# Designing a helical minibinder for a surface of aromatic rings and arginines

An exposed phenylalanine can be covered with nonpolar side chains, but an arginine gives up its surrounding water at a cost unless it finds a polar partner. A site that mixes the two asks a binder to handle both within a few helical turns. Our target, a bacterial dinitrogenase iron-molybdenum cofactor biosynthesis domain-containing protein, offers such a site across several loops and short helical segments.

Target sequence: MKIAIPLFGTRISPRFDFSPEIRIITVEDGKVVYQENFPVAHLNLPQRLDQLASNGVNKVICGGIDGFCLNQLGSRGIDVVHNVVGEAEIASDLFMKGRLRPGFCCERRKRSRRFCGWRKGPPWKEDTN

Starting binder, 63 residues: SQDDKYELALNLFQGRPSKIENNIKEIIIKRYGVKGDYEVFKAIPTMSDKDFKEIIKEAEKLQ

The two are predicted to dock like this:
Amino acid sequence: MKIAIPLFGTRISPRFDFSPEIRIITVEDGKVVYQENFPVAHLNLPQRLDQLASNGVNKVICGGIDGFCLNQLGSRGIDVVHNVVGEAEIASDLFMKGRLRPGFCCERRKRSRRFCGWRKGPPWKEDTN
Amino acid sequence: SQDDKYELALNLFQGRPSKIENNIKEIIIKRYGVKGDYEVFKAIPTMSDKDFKEIIKEAEKLQ
């Protein structure tokens, strides 16, 4: 299974279609066996979609995504967990455990109020104030 | 800092930007000669911390 995450540094890009980098993670038996970051700042939207398809991406974890992009990904058999904020590594871990939901805040507790506000998140979010 | 850059990007491109954040966007457009939201978005993570701080100070003066 391959998961793509549009990045902003180590974090999930605020927008699916706006990112300088995309991480593609290969998961086997619930474990990351390979991952690679691809520079994509030079690609237009059709080229970004084609890159995901040509790399055999099955899942996307992203921030905001419009209906057109969501439909385009769906037409390629790519499932999307959208409106996710925070650290890409935390989000991918939650996804592999079956715990990632749309709208989740994937930040360490001190930063969750800054980036996430009222968003739902991992259980440790309840201890952040 | 990277946290400050991420907050700006979140508010500009997913949330509701403040007046200062809109001013920062306009200064980025002017300073880098860019058009469109994607070019502004690309500039934020790649600019130096020095440039980012200067742009914030300039945006605050427009308040």

Every structure and effect described here comes from a computed prediction of the interface, with nothing measured.

Binder helix 1 runs past target F8, P14 and F115, with its acidic end near target R11, R111 and R114. Binder helix 3 lies against target F8 and F18. Each round edits the best design so far, called the incumbent, and is judged against it.

## The contact faces of helices 1 and 3

Round 1 combines L10W and Y38I. Binder L10 rests against target P14, V85 and F115. Binder Y38 touches target F18 and forms hydrogen bonds with R48 and the backbone of A41. In this variant, the predicted interaction with the target is preserved, and the starting design stays the incumbent.

W10 meets the same partners as leucine, while I38 keeps the F18 contact without the hydrogen bonds. Position 10 seems to have room for a larger side chain. The tyrosine's hydrogen bonds may be worth little, although the two edits could offset each other.

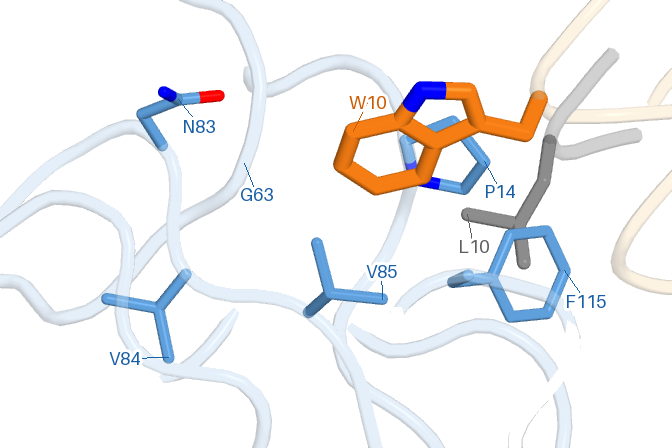
L10W near target P14, V85 and F115, with the old side chain in gray, the new one in orange and target residues in blue. Each close-up shows one of several predicted models, with close polar atoms joined by dashes; the discussion ignores those that don't recur across predictions.

Round 2 makes K5W and L10Y. Binder K5 lies against target F8, and L10 again starts on the patch of P14, V85 and F115. Predicted affinity is retained from the incumbent, and neither edit is carried forward.

Both rings inherit the old contacts, and binder E21 picks up a hydrogen bond to target W124. Extra aromatic bulk apparently adds little when it reaches only the same partners.

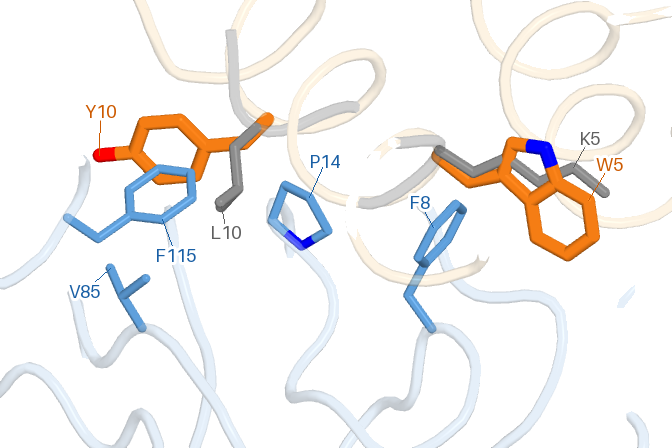
L10Y and K5W with target F8, P14, V85 and F115.

Round 3 pairs E7D with Y38F. Binder E7 lies along target R114 and F115 and forms a salt bridge with R114, while Y38 offers its ring to F18 and hydrogen bonds to A41 and R48. The edited binder is predicted to match the incumbent, which stays.

The shorter D7 still touches F115 but pairs with target R111 and R119 instead, and binder D4 loses its bridge to R114. F38 contacts F18 and A41 without hydrogen bonding. With so many arginines nearby, an acid can plausibly trade partners at little cost.

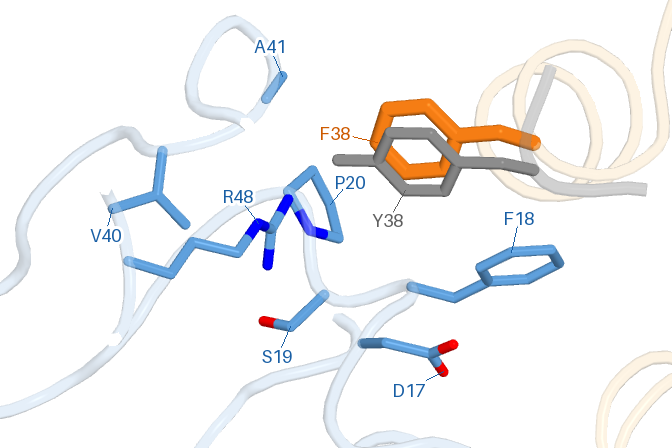
Y38F beside target F18, A41 and R48.

Round 4 introduces D4E and Y6N. Binder D4 forms a salt bridge with target R114. Binder Y6 sits among target F8, R11, P14, V85, G86 and F115, and hydrogen bonds to the backbones of I12 and G86. Set against the incumbent, the variant shows far inferior predicted binding and is dropped.

The binder can no longer be placed reliably, so there are no new contacts to interpret. A small amide is unlikely to fill the tyrosine's pocket, which makes Y6N the stronger suspect, but this round does not separate it from D4E.

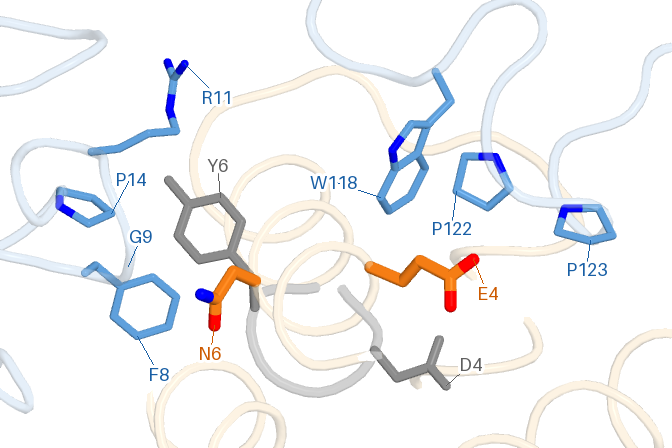
Y6N and D4E with target residues including F8, R11 and P14.

Round 5 makes the single edit Y38K, replacing the binder tyrosine that touches target F18 and bonds to A41 and R48. In the Y38K variant, the modelled interaction is strengthened, and this design becomes the incumbent.

K38 stays against F18, as lysine's long hydrocarbon stem allows, but brings a positive charge close to R48. These local contacts do not explain the gain. Elsewhere, binder Q14 now meets target G63 and G64, and binder F41 reaches target R15, so the benefit may come from a small resettling of the interface.

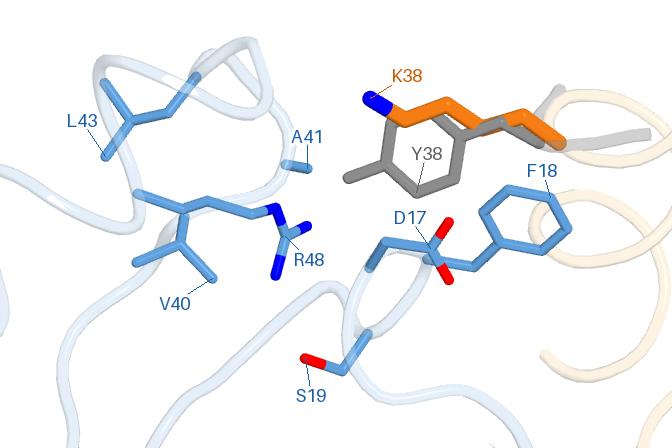
Y38K near target D17, F18, A41 and R48.

## The polar rim and positions beyond it

Round 6 combines D3K and D37I. Binder D3 forms salt bridges with target R11 and R111 and touches F115, while binder D37 leans on target F18. Predicted affinity is greatly diminished versus the incumbent, and both edits are discarded.

K3 keeps only the F115 contact, I37 finds no lasting partner, and the bridge from binder D4 to target R114 disappears. A lysine facing arginines should be repelled, although the lost contact at position 37 may also contribute.

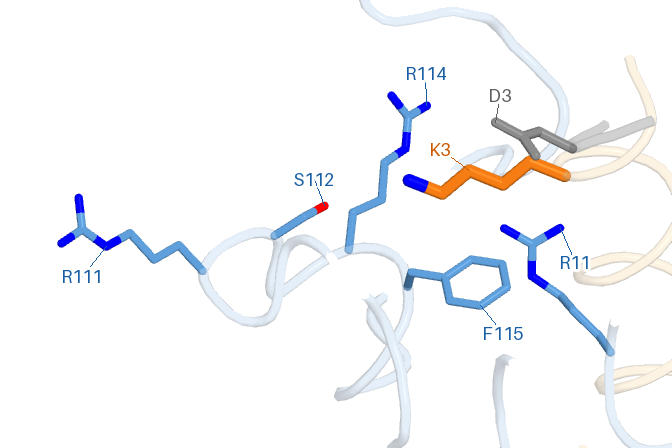
D3K with target R11, R111, R114 and F115.

Round 7 makes N11E and K38Y. Binder N11 only grazes target W118, and K38 lies on F18 near R48. The binder with these edits is predicted to underperform the incumbent by a wide margin, so N11 and K38 remain.

E11 gains a salt bridge to target K125, and Y38 recovers its hydrogen bond to R48. However, binder E7 loses its bridge to R114, and binder Q14 lets go of target G64 and N83. Undoing round 5 probably explains part of the decline. An attractive new contact must be weighed against what is lost elsewhere.

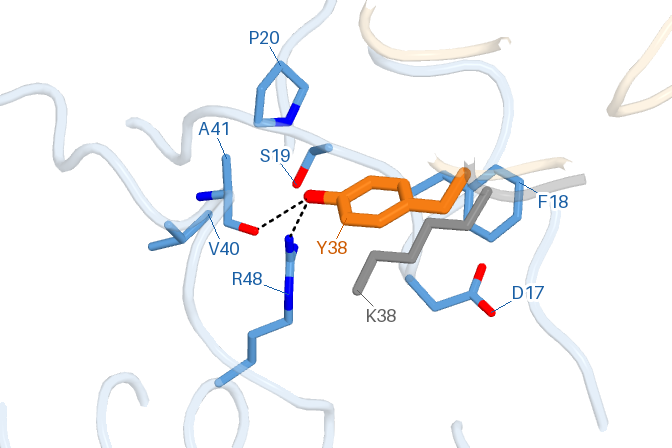
K38Y beside target F18, A41 and R48.

Round 8 tests N22L in binder helix 2, where the asparagine has no persistent contact with the target. Compared with the incumbent, its computed binding is essentially indistinguishable, and the edit is not kept. Leucine finds no steady partner either, presumably because this position lies outside the interface.

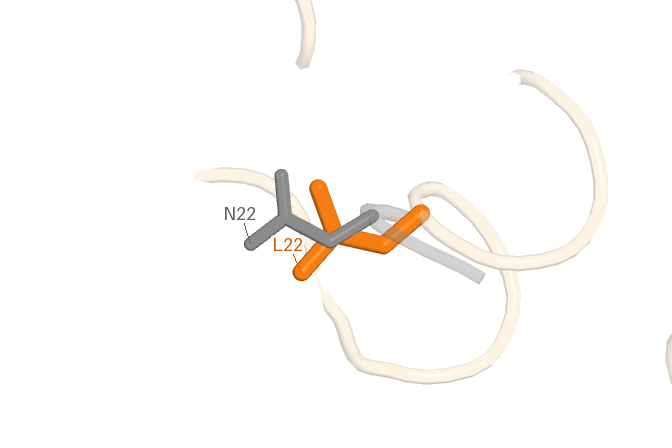
N22L, with no target residue close enough to be drawn.

Round 9 makes D37Q, at the binder aspartate that leans on target F18. In the D37Q variant, the predicted interaction is weakened, and D37 stays.

Glutamine still touches F18, so the contacts leave the loss unexplained. Aspartate's charge or shorter reach may suit this arginine-rich surface. Since this edit stands alone, it also suggests that position 37 could have shared in the decline of round 6.

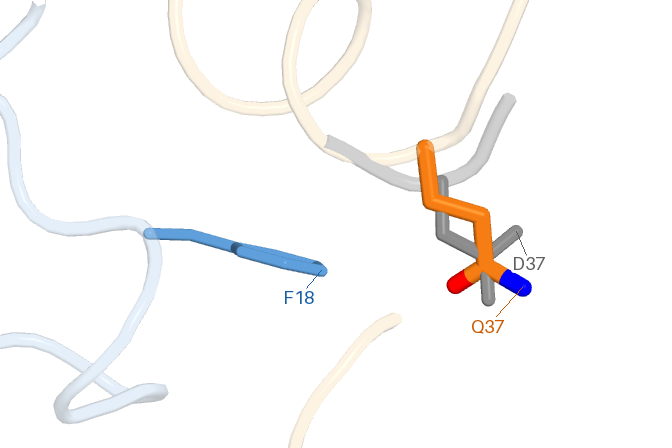
D37Q next to target F18.

Round 10 pairs D3E with G15L. Binder D3 bridges to target R11 and R111 and touches F115, while G15, in a binder loop, brushes target W118. Computed affinity falls far below that of the incumbent, which is retained.

E3 reproduces the aspartate's contacts and L15 holds on to nothing, so the contacts offer no clear cause. Glycine can adopt backbone angles that strain other residues, and leucine may disturb the loop. A cost from the longer acid cannot be excluded.

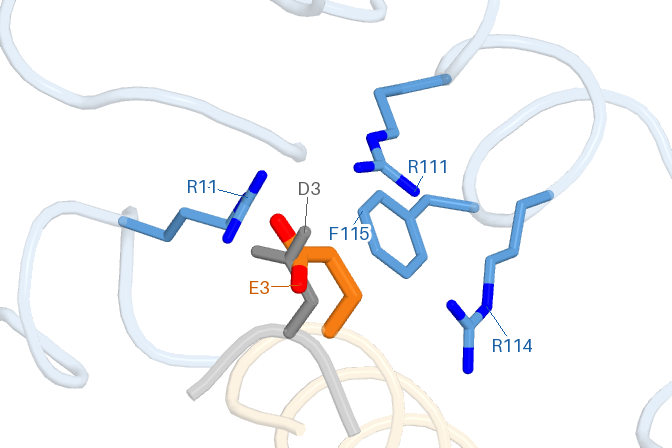
D3E among target R11, R111, R114 and F115.

Round 11 introduces E7M, replacing the binder glutamate that lies along target R114 and F115 and pairs with the arginine's charge. The binder with E7M matches the incumbent in predicted binding and is not adopted.

Methionine gives up the salt bridge but still touches both residues, and it reaches target P122 as well. Added nonpolar contact may compensate for the missing charge pair, since salt bridges exposed to water often contribute only modestly.

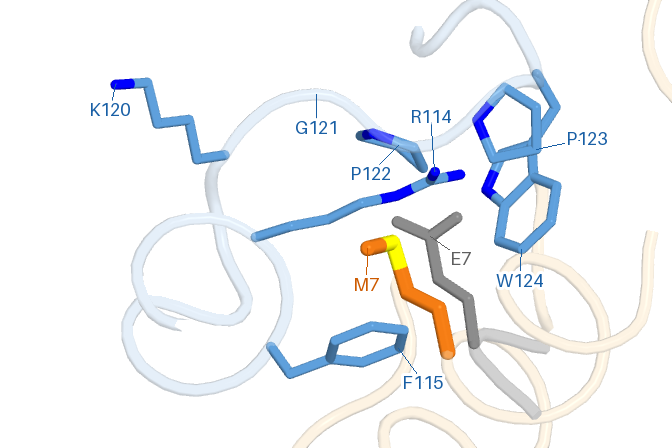
E7M with target R114, F115 and P122.

## Around target F8, R11 and F18

Round 12 combines D3N and P45A. Binder D3 pairs with target R11 and R111, and binder P45, in helix 3, rests on target F8. Set against the incumbent, the variant has superior predicted binding. It takes over, carrying N3 and A45 along with K38.

N3 hydrogen bonds to R11 and touches F115, without the salt bridges, while A45 keeps the F8 contact. Proline lacks the backbone amide hydrogen used in a helix, whereas alanine favors helices strongly. A more regular helix 3 is thus a plausible cause, though this round cannot assign the credit.

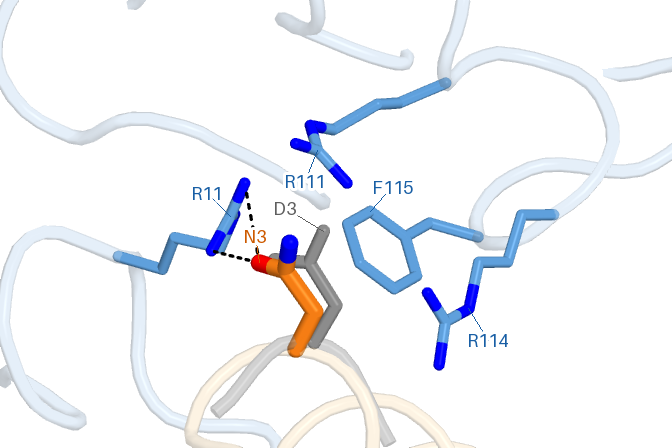
D3N facing target R11, R111, R114 and F115.

Round 13 makes N3M and Y6A. Binder N3 contacts target R11 and F115, and Y6 fills the pocket between F8, P14 and F115 while bonding to the target backbone. In this variant, the predicted interaction is severely weakened, and the incumbent stands.

As in round 4, no dependable bound arrangement emerges. Both variants put a much smaller residue in place of Y6, which points to the tyrosine as an anchor, although each also carries a second edit.

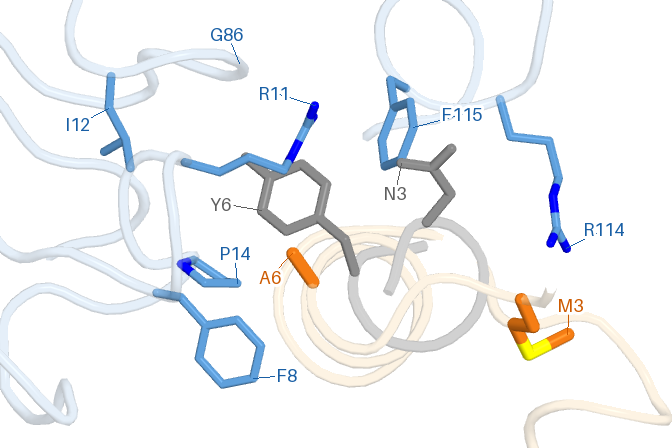
Y6A and N3M with target F8, R11, I12, P14, G86 and F115.

Round 14 pairs F13H with A45L. Binder F13 lies against target R15 and F18, and A45 against target F8. Expected affinity is sharply diminished versus the incumbent, and neither edit survives.

H13 keeps R15 but loses F18, while L45 spreads across F8, F18 and P20. Binder A9 and D37 lose their contacts with F8 and F18, respectively. The more polar histidine may cover F18 poorly, or the larger leucine may crowd its neighbors away.

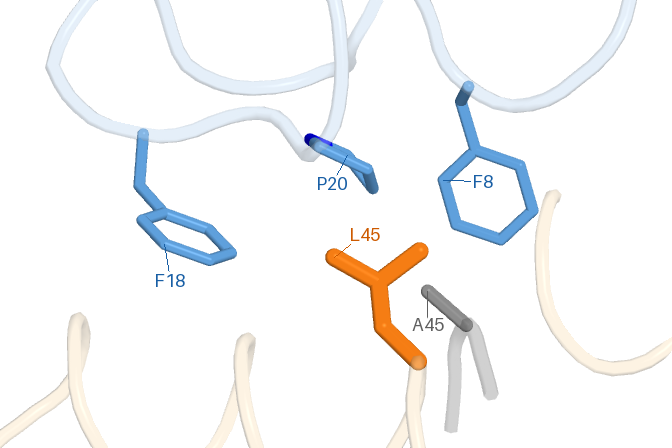
A45L near target F8, F18 and P20.

Round 15 tests Y6I alone, at the binder tyrosine that occupies the pocket and bonds to the backbones of target I12 and G86. The binder with Y6I is predicted to underperform the incumbent greatly, so Y6 is kept.

Isoleucine reaches only F8 and R11. The binder shifts, N3 loses R11 and F115, and D4 loses its bridge to R114. This isolates the importance of position 6 and shows that being hydrophobic is not enough. The pocket probably needs a long, flat ring with a hydroxyl to satisfy the backbone groups around it.

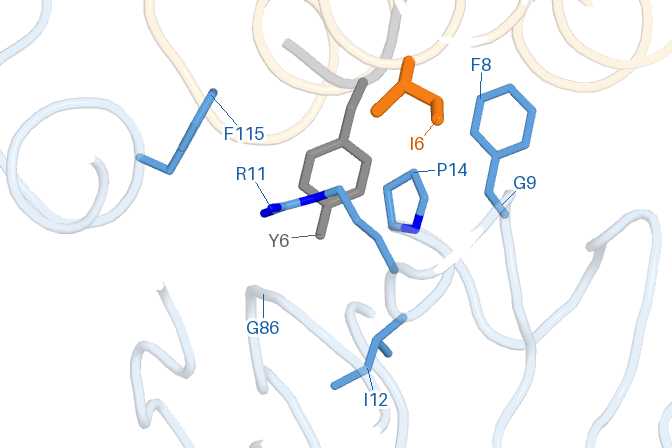
Y6I among target F8, R11, I12, P14, G86 and F115.

Round 16 introduces A9M and F41I. Binder A9 touches target F8, and binder F41 spans target F8, P14 and F18. Judged against the incumbent, the variant's modelled binding is far inferior, and it is set aside.

M9 extends to P14, while I41 contacts R15 and F18 but neither F8 nor P14. Binder Y6 also slips off target G86. A branched isoleucine may be unable to span what the ring covers, and methionine may wedge into a space suited to alanine. Either could disturb the fit.

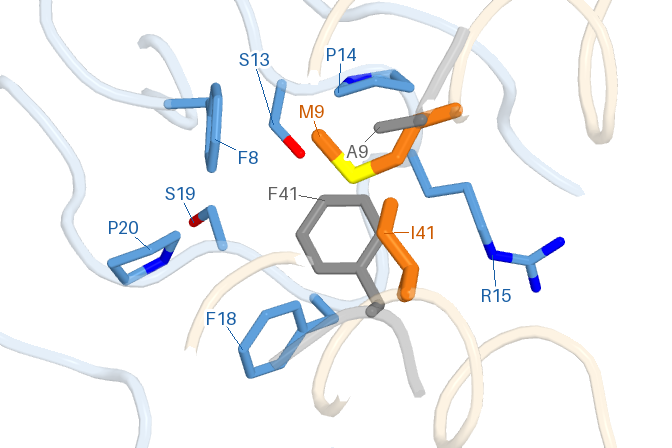
F41I and A9M with target F8, P14, R15 and F18.

Round 17 combines N3D and K42V. Binder N3 hydrogen bonds to target R11 and touches F115, while binder K42 has no stable target partner in the incumbent. In this variant, the predicted interaction is strengthened, and both edits pass into the new incumbent.

D3 restores the salt bridges to R11 and R111, and V42 settles against target P20 and A41. Binder K38 gains a hydrogen bond to the A41 backbone, and binder Q14 exchanges target G63 and N83 for bonds to R119 and the P14 backbone. Charge pairing and new nonpolar contact may both help.

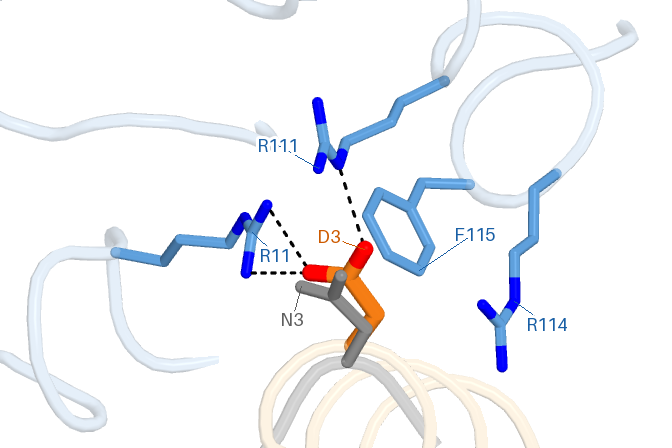
N3D beside target R11, R111, R114 and F115.

Round 18 makes D3N alone, removing the charge from the binder residue that pairs with target R11 and R111 and touches F115. Predicted affinity is diminished versus the incumbent, and D3 remains.

N3 keeps only a hydrogen bond to R11. The binder moves, with D4 and E7 losing contacts to target R114 and Y6 leaving F115. Because aspartate and asparagine are nearly the same size, charge is the likely difference. This suggests that round 12 improved through P45A and despite D3N, although the surrounding sequence differs.

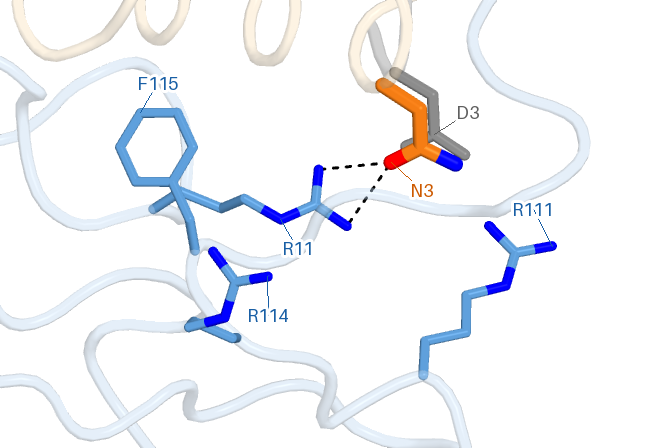
D3N near target R11, R111, R114 and F115.

## The interface as a whole

The best design is the one from round 17. It differs from the start by Y38K, K42V and P45A, all in helix 3. Its interface is modelled with confidence, and its predicted binding is far better than that of the starting design.

Final binder: SQDDKYELALNLFQGRPSKIENNIKEIIIKRYGVKGDKEVFVAIATMSDKDFKEIIKEAEKLQ

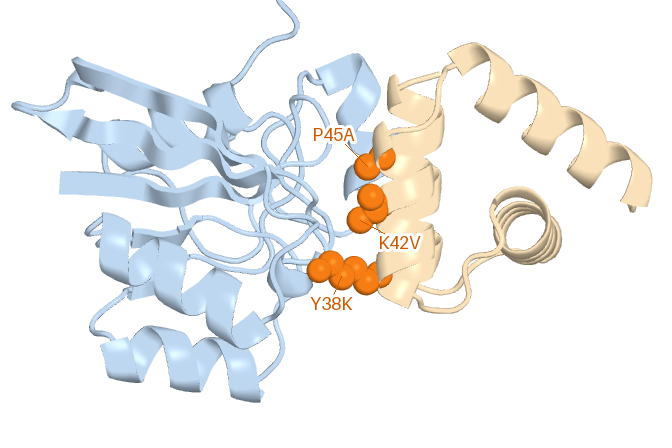
The whole final complex, with the target in pale blue, the binder in pale orange and the side chains that differ from the start as orange spheres.

The predictions most clearly favor a tyrosine at binder position 6, enclosed by target F8, P14 and F115 and bonded to the backbones of I12 and G86. Around it, they favor phenylalanines at binder positions 13 and 41 over target F18, and alanines at 9 and 45 against target F8. Valine at 42 suits target P20 and A41, and glycine is worth keeping in the loop at 15. These surrounding preferences all rest on paired edits and are less certain.

At the rim, the predictions favor aspartate at binder position 3, facing target R11 and R111, aspartate at 37, and lysine over tyrosine at 38. Binder positions 5, 7, 10 and 22 tolerate the replacements tried, without gain. The changes to avoid, on this computed evidence, are shrinking the anchoring tyrosine, removing or reversing the charge at 3, neutralizing 37, and trading away the central phenylalanines while enlarging the alanines beside them.